A minibinder for thioredoxin-like 3-3

A tryptophan sits near the end of the last helix of thioredoxin-like 3-3, a protein from flowering plants (Mesangiospermae). Around its broad ring lie a leucine, an aspartate, two arginines and the end of the chain, and this patch is our site. We compare variants of a 63-residue minibinder that faces it with its fourth strand and its helix. The structures and the effects on binding are all predictions, presumably sensible estimates, and none has been measured.

Here is the target: MEEGEAKKTGLEGTGLSLPGSSHGNLRSAGSDQQLKQMLDSLKSSKSPAVINYGASWCRVCSQILPPFCRFSNEFKNLTFIYADIDECPETTQNIRYTPTFHFYRDGEKVDEMLGTGEERLHDRLWLHS

And here is the starting binder: MKKLLKRVVIEKNGFIYILEIFQDGDMYYLYIISSKGSKSYDTDNYEKMLEMLKWIIEKILNQ

The two are predicted to dock like this:
């Protein structure tokens, strides 16, 4: 058995490597504890951020995730976070649609985008960058 | 039925930006049009739309 199965990143099939890569603008939360720590960090640092709430069973979530990762290299001033709602069930209990994107600025959630759309997401990222 | 609610024209650093808000049914759409292309923002909340319009104007003027 392979030692230590890697956490699901949501980037499968993209050709991207998340663990240990130098793309520090994108992180994946694999548990409620990790997601809560990331949210606390955003609030204390007031770093602008986008959080992609998705699920492994959600086809459109899988389709938007490669562009989401690509955009993290384009919008370097934003912190990009992916969170699977099934891996973070307590912290994401109020997420009713997948994908859902939350935008943070100055430690506060300032916008919500429900649903998908690569160009729609790119425009929204520009607006909050 | 698409209805134009507001149009703002801004010039910054030699570039012209046209900002238009439309209502289509229960949704509001903001278009930001310039020589660099166009971008859009959508919401079902007009107060949020006006807040975003203000934010975008400030973003353009501070670039």
């Amino acid at each position: 058995m392979e030692e230590g199965e890697a956490k699901k990143t949501g980037l499968e099939g993209t050709g991207l490597s998340l663990p240990g890569s130098s793309h520090g603008n994108l992180r994946s939360a694999g548990s409620d504890q990790q997601l809560k720590q990331m949210l606390d960090s955003l609030k204390s640092s007031k770093s602008p951020a986008v959080i992609n709430y998705g699920a492994s069973w959600c086809r459109v979530c899988s389709q938007i995730l490669p562009p989401f990762c690509r955009f993290s290299n384009e919008f370097k001033n934003l912190t990009f976070i992916y969170a699977d709602i099934d891996e973070c069930p307590e912290t994401t209990q109020n997420i009713r649609y997948t994908p859902t994107f939350h935008f943070y600025r100055d430690g506060e959630k300032v916008d919500e985008m429900l649903g998908t759309g690569e160009e729609r997401l790119h425009d929204r990222l520009w607006l909050h960058s | 039925m698409k209805k134009l609610l507001k149009r703002v024209v801004i010039e910054k650093n030699g570039f012209i930006y046209i900002l238009e808000i439309f209502q289509d049914g229960d949704m509001y759409y903001l278009y930001i049009i310039s020589s660099k292309g166009s971008k859009s923002y959508d919401t079902d909340n007009y107060e949020k739309m006006l807040e975003m319009l203000k934010w975008i104007i400030e973003k353009i003027l501070n670039q």

We begin on the binder's fourth strand with K39L, which ranks far worse than the starting design. Lys39 lies against the target's Asp123 and the tryptophan, Trp126, and with leucine there is no reliable prediction of how the proteins meet. Lysine offers both a long carbon chain for the ring and a positive charge near the acid, a combination that leucine probably cannot replace.

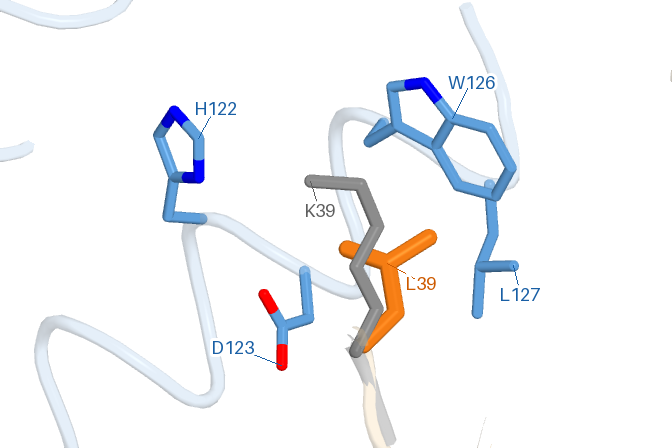
K39L is laid onto the earlier pose, with the old side chain gray, the new one orange, and the target's His122, Asp123, Trp126 and Leu127 blue. Each close-up shows one of several predicted models, with close polar atoms joined by dashes; only those that persist from model to model count as bonds in the text.

Further along the strand, D42R comes out far behind in the prediction. The binder's Asp42 forms salt bridges with the target's Arg120 and Arg124, and its backbone hydrogen-bonds to Arg124. The variant finds no convincing placement, presumably because its new positive charge faces two others.

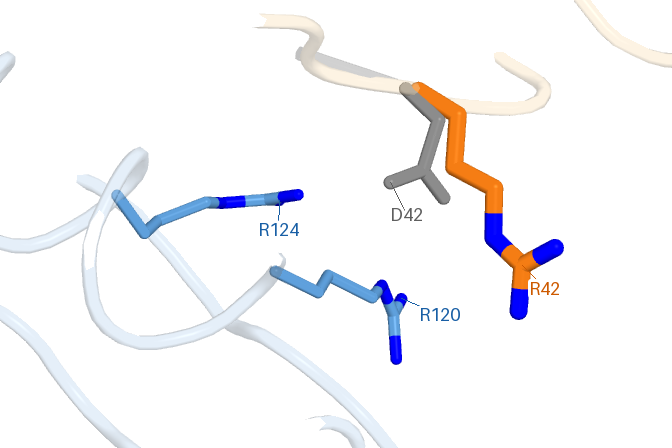
D42R is superimposed on the earlier pose beside the target's Arg120 and Arg124.

On the binder's helix, K59R ranks worse. Lys59 rests on the target's Trp126 and hydrogen-bonds to the backbone of Trp126 and Ser129. Arginine bonds to the backbone of Trp126 and Leu127 instead and gives up the packing, while the binder's Lys48 loses its own hydrogen bond to the target. The charge is unchanged, so the shape of the side chain seems to matter.

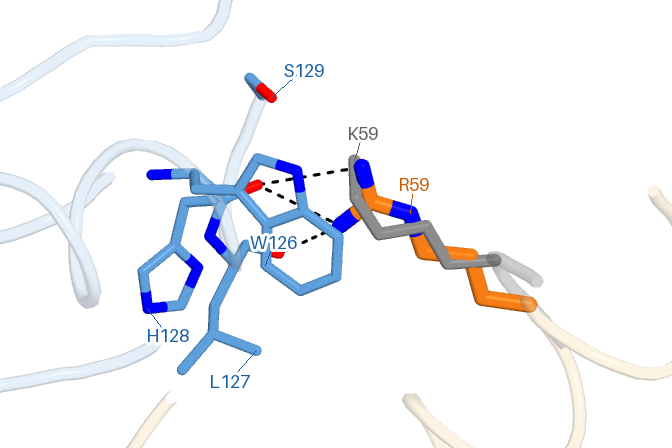
K59R is shown with the target's Trp126, Leu127, His128 and Ser129.

With K59F, computed binding goes down sharply. Phenylalanine could in principle stack on a tryptophan, but its side chain cannot donate lysine's hydrogen bonds. No dependable complex emerges, which suggests that a nonpolar surface is not enough here.

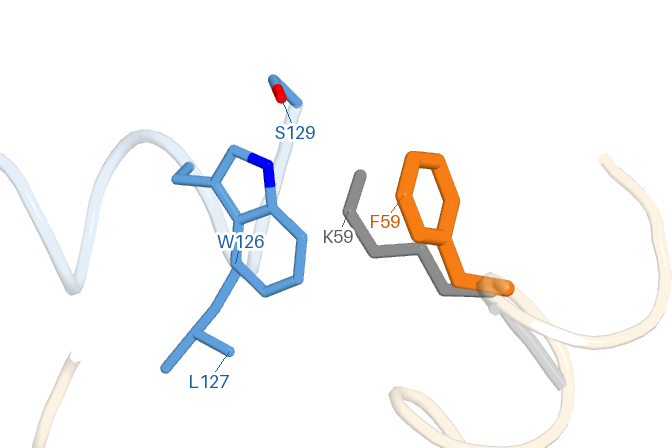
K59F is overlaid on the earlier pose near the target's Trp126, Leu127 and Ser129.

The next round, D42Q, gives a poorer predicted binder. Glutamine keeps the backbone hydrogen bond to the target's Arg124 but loses both salt bridges. Contacts also shift around the binder's Tyr41 and Trp55, though the missing charge is the simplest explanation. The starting sequence remains the best design so far.

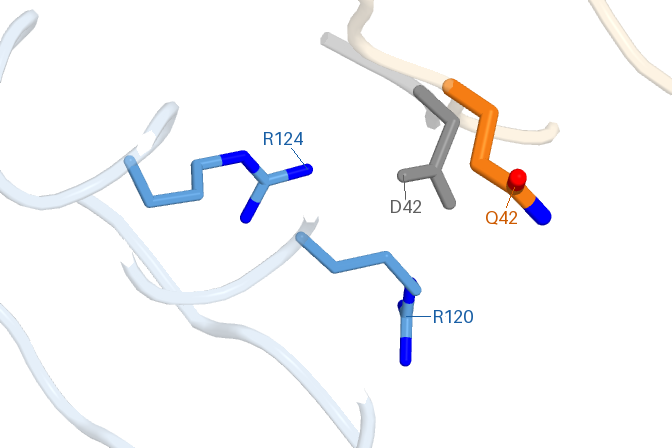
D42Q appears alongside the target's Arg120 and Arg124.

Now take K48I, on the helix, which ranks better. Lys48 hydrogen-bonds to the backbone of Val110 on a target strand, whereas isoleucine only grazes Val110 and Asp111. Elsewhere, the binder's Ile32 now meets Trp126, and its Tyr41 trades a hydrogen bond to Asp111 for packing on Asp123 and a bond to that residue's backbone. The binder's Trp55 loses its bond to the backbone of Leu127. The benefit may come from this resettling against the target's helix, since isoleucine itself touches so little. We carry K48I forward.

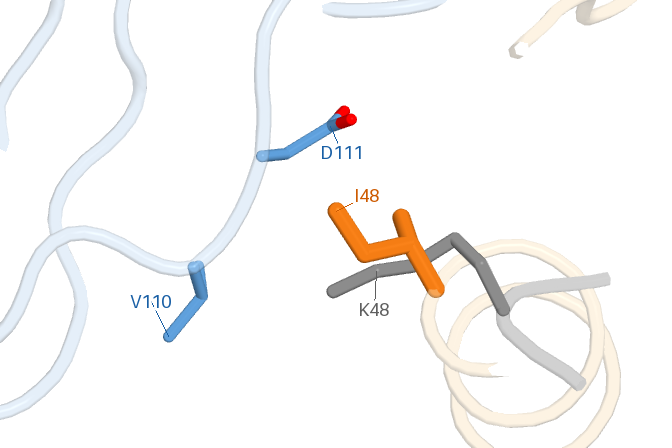
K48I is shown with the target's Val110 and Asp111.

On that background, D42W ranks far worse. Tryptophan is bulky and has no charge with which to replace aspartate's salt bridges to the two target arginines. Either feature could explain why the bound arrangement becomes uncertain.

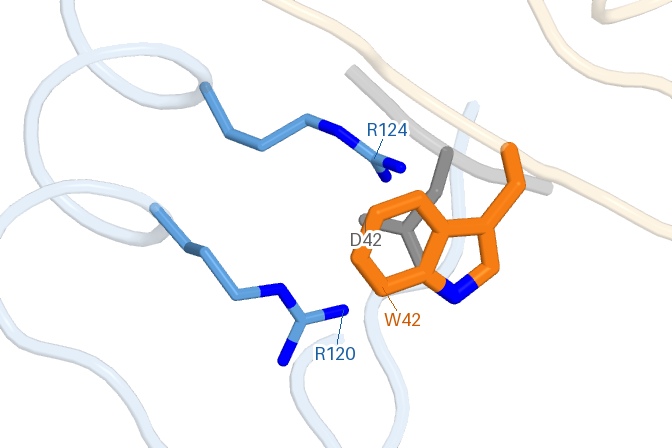
D42W is drawn beside the target's Arg120 and Arg124.

The mutation K39E makes a much poorer predicted binder, with no trustworthy pose. Where lysine lay against the target's Asp123 and Trp126, glutamate would put one acid next to another. Repulsion is plausible, although the leucine result suggests that losing lysine is already costly.

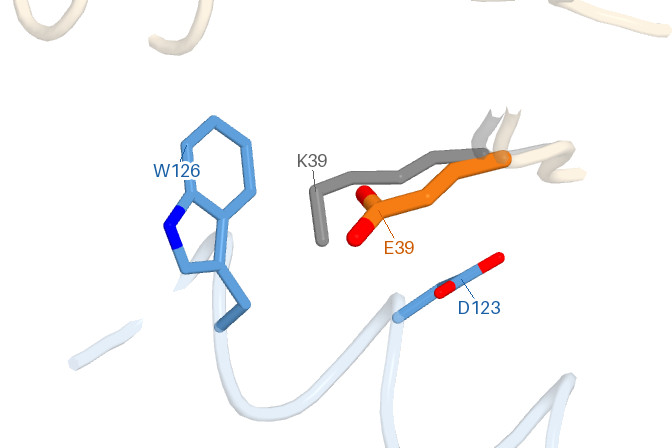
K39E is placed on the earlier pose with the target's Asp123 and Trp126.

Back on the helix, K59G falls far behind in the prediction. Glycine has no side chain to reach the target's Trp126 or Ser129, and it tends to loosen helices. Both effects may contribute to the lack of a well-defined complex.

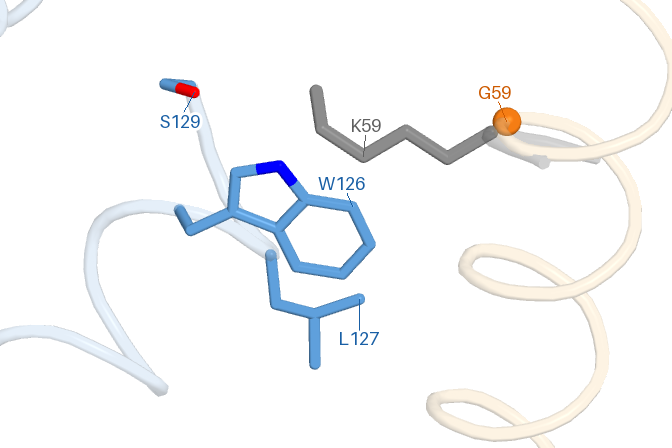
K59G is laid onto the earlier pose by the target's Trp126, Leu127 and Ser129.

One helical turn earlier, I56V leaves computed binding about the same. Isoleucine and valine both lean on the target's Leu127, so the extra carbon appears dispensable. The best design so far keeps Ile56.

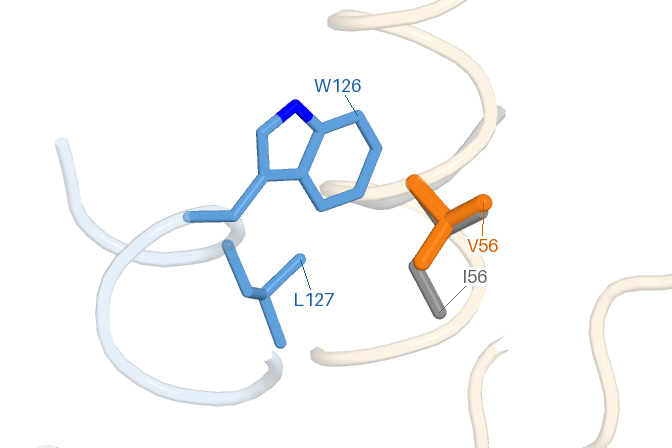
I56V appears with the target's Trp126 and Leu127.

At the same position, I56A comes out ahead in the prediction. Isoleucine's packing against Leu127 gives way to a faint touch on the target's Trp126 and Leu127, so the contacts do not explain the gain. Alanine suits helices and may leave the target more room, but that is conjecture. I56A joins K48I in the best design so far.

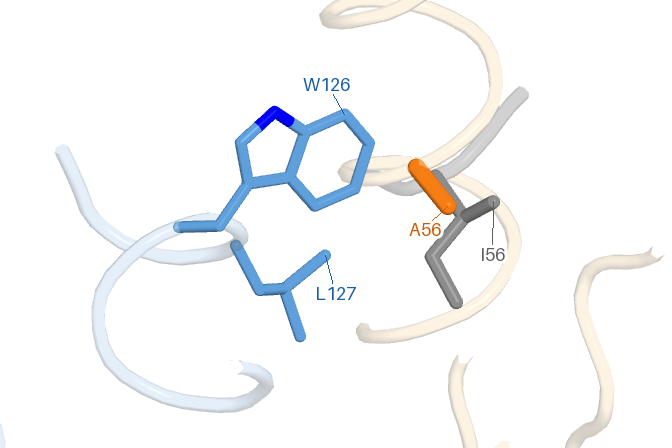
I56A is shown beside the target's Trp126 and Leu127.

From there, A56E sends computed binding far down, and the binder no longer docks convincingly. Alanine sits just at the edge of the target's Trp126 and Leu127. Glutamate would bring a charge up to those nonpolar side chains, probably shedding water with little in return.

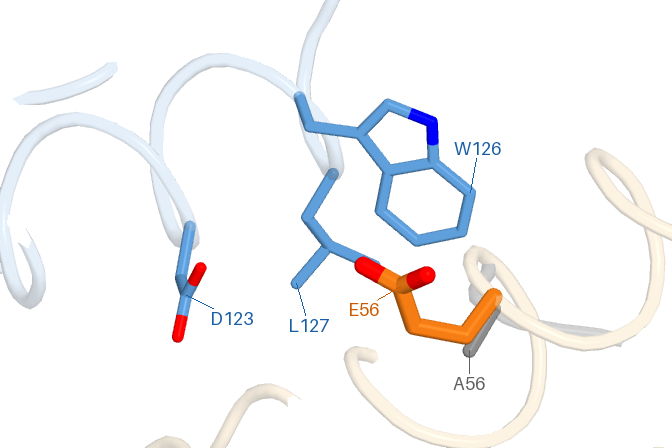
A56E is superimposed on the earlier pose with the target's Asp123, Trp126 and Leu127.

Next comes K59E, which ranks far worse and yields no credible placement. In the best design so far, Lys59 keeps its original contacts and has an additional hydrogen bond to the target's Ser129. Glutamate cannot donate such bonds, and the end of a helix, with its free carbonyl oxygens, is likely to disfavor a negative charge.

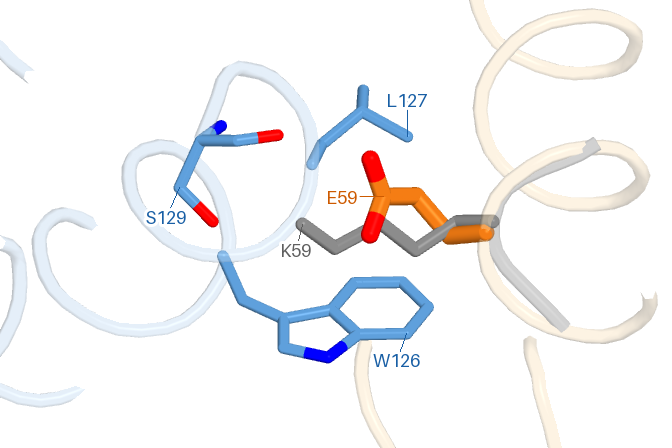
K59E is overlaid on the earlier pose beside the target's Trp126, Leu127 and Ser129.

On the fourth strand, Y41F gives a better predicted binder. Tyr41 lies against the target's Asp123, Arg124 and Leu127 and hydrogen-bonds to the backbone of Asp123. Phenylalanine loses that bond but keeps the packing and extends it to Trp126, while the binder's Met52 gains contact with Arg124. Without its hydroxyl, the ring seems to settle more fully against the target's helix. We keep Y41F along with K48I+I56A.

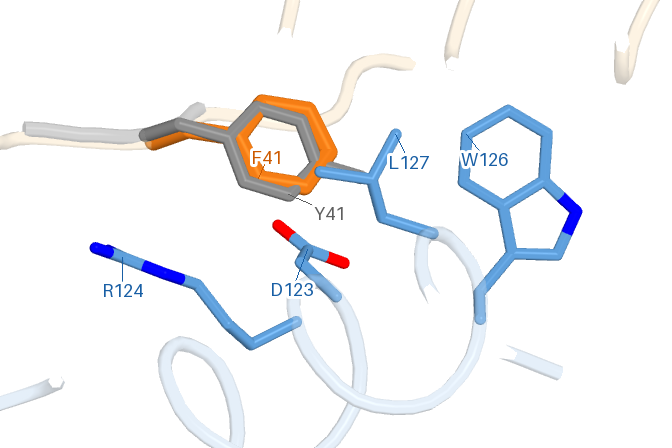
Y41F is drawn among the target's Asp123, Arg124, Trp126 and Leu127.

Next door, D42N comes out behind in the prediction. Asparagine preserves the backbone hydrogen bond to the target's Arg124, but the salt bridges to Arg120 and Arg124 disappear. Because it is nearly the same size as aspartate, this round is our clearest sign that the charge itself matters.

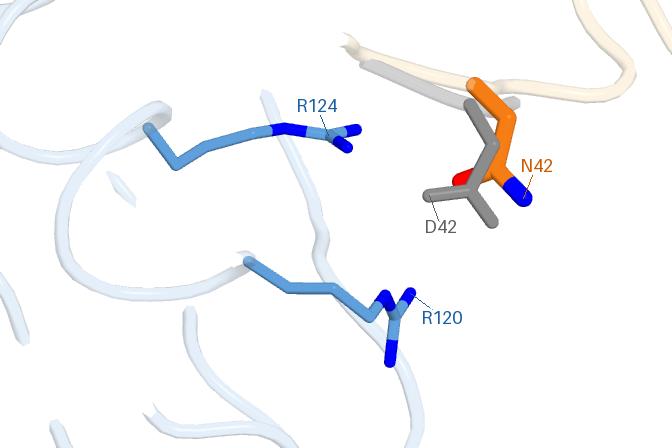
D42N is shown with the target's Arg120 and Arg124.

The mutation S40E ranks about level with the best design so far. Serine and glutamate make the same hydrogen bond to the target's Asp123 through their backbone, which probably explains why the swap matters little. Ser40 stays.

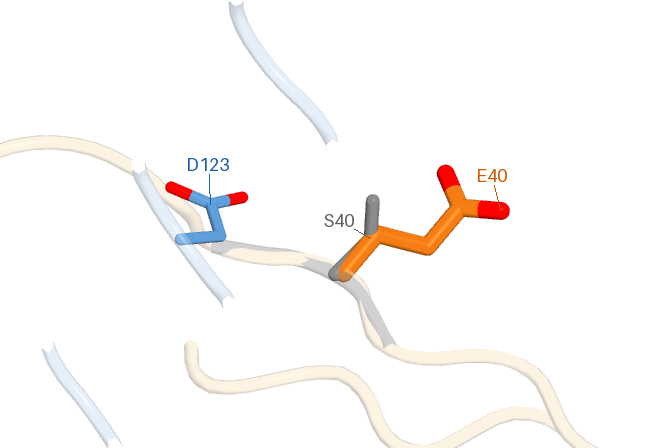
S40E appears next to the target's Asp123.

With F41I, computed binding goes down. Isoleucine still touches the target's Arg124 and Leu127 but loses Asp123 and Trp126, and the binder's Met52 parts from Arg124. The binder's Ala56 and Ile60 pick up packing against Trp126, apparently too little to compensate. A short, branched side chain seems unable to cover the surface that the ring does, so Phe41 stays.

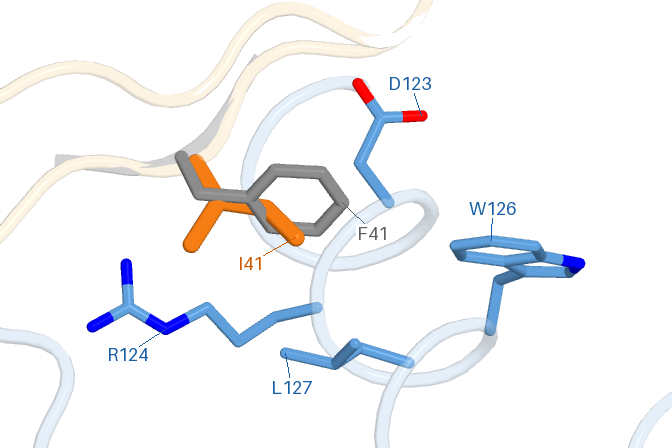
F41I is shown among the target's Asp123, Arg124, Trp126 and Leu127.

The best design overall is therefore Y41F+K48I+I56A. It ranks far better than the start, and its interface is predicted with confidence.

Its sequence is: MKKLLKRVVIEKNGFIYILEIFQDGDMYYLYIISSKGSKSFDTDNYEIMLEMLKWAIEKILNQ

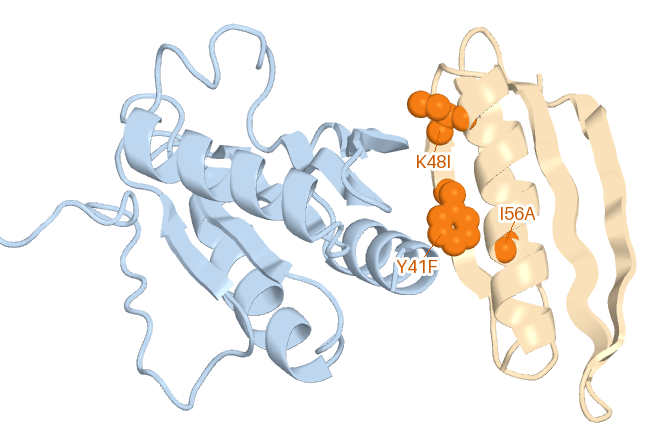
The whole final complex has the target in pale blue and the binder in pale orange, with the side chains of Y41F+K48I+I56A as orange spheres.

So what does this target want from a binder? The predictions favor a nonpolar center flanked by well-placed charges. At the center, a phenylalanine at binder position 41 spans the target's Asp123, Arg124, Trp126 and Leu127, and ranks above both tyrosine and isoleucine. The binder's Ile32, Met52 and Trp55 add packing around it, though no mutation tests them directly.

On the flanks, the predictions favor an aspartate at binder position 42 for the two target arginines, a lysine at 39 against Asp123 and Trp126, and a lysine at 59 that rests on Trp126 and hydrogen-bonds to Ser129. Every replacement tried at these positions ranks lower, even asparagine for aspartate or arginine for Lys59.

Elsewhere on the binder, they prefer a small alanine at 56 and isoleucine over lysine at 48, while position 40 bonds through its backbone and accepts serine or glutamate. The changes to avoid, as far as computed binding goes, are removing or reversing the charges at 39, 42 and 59, giving up the ring at 41, and putting an acid at 56, beside the target's tryptophan and leucine.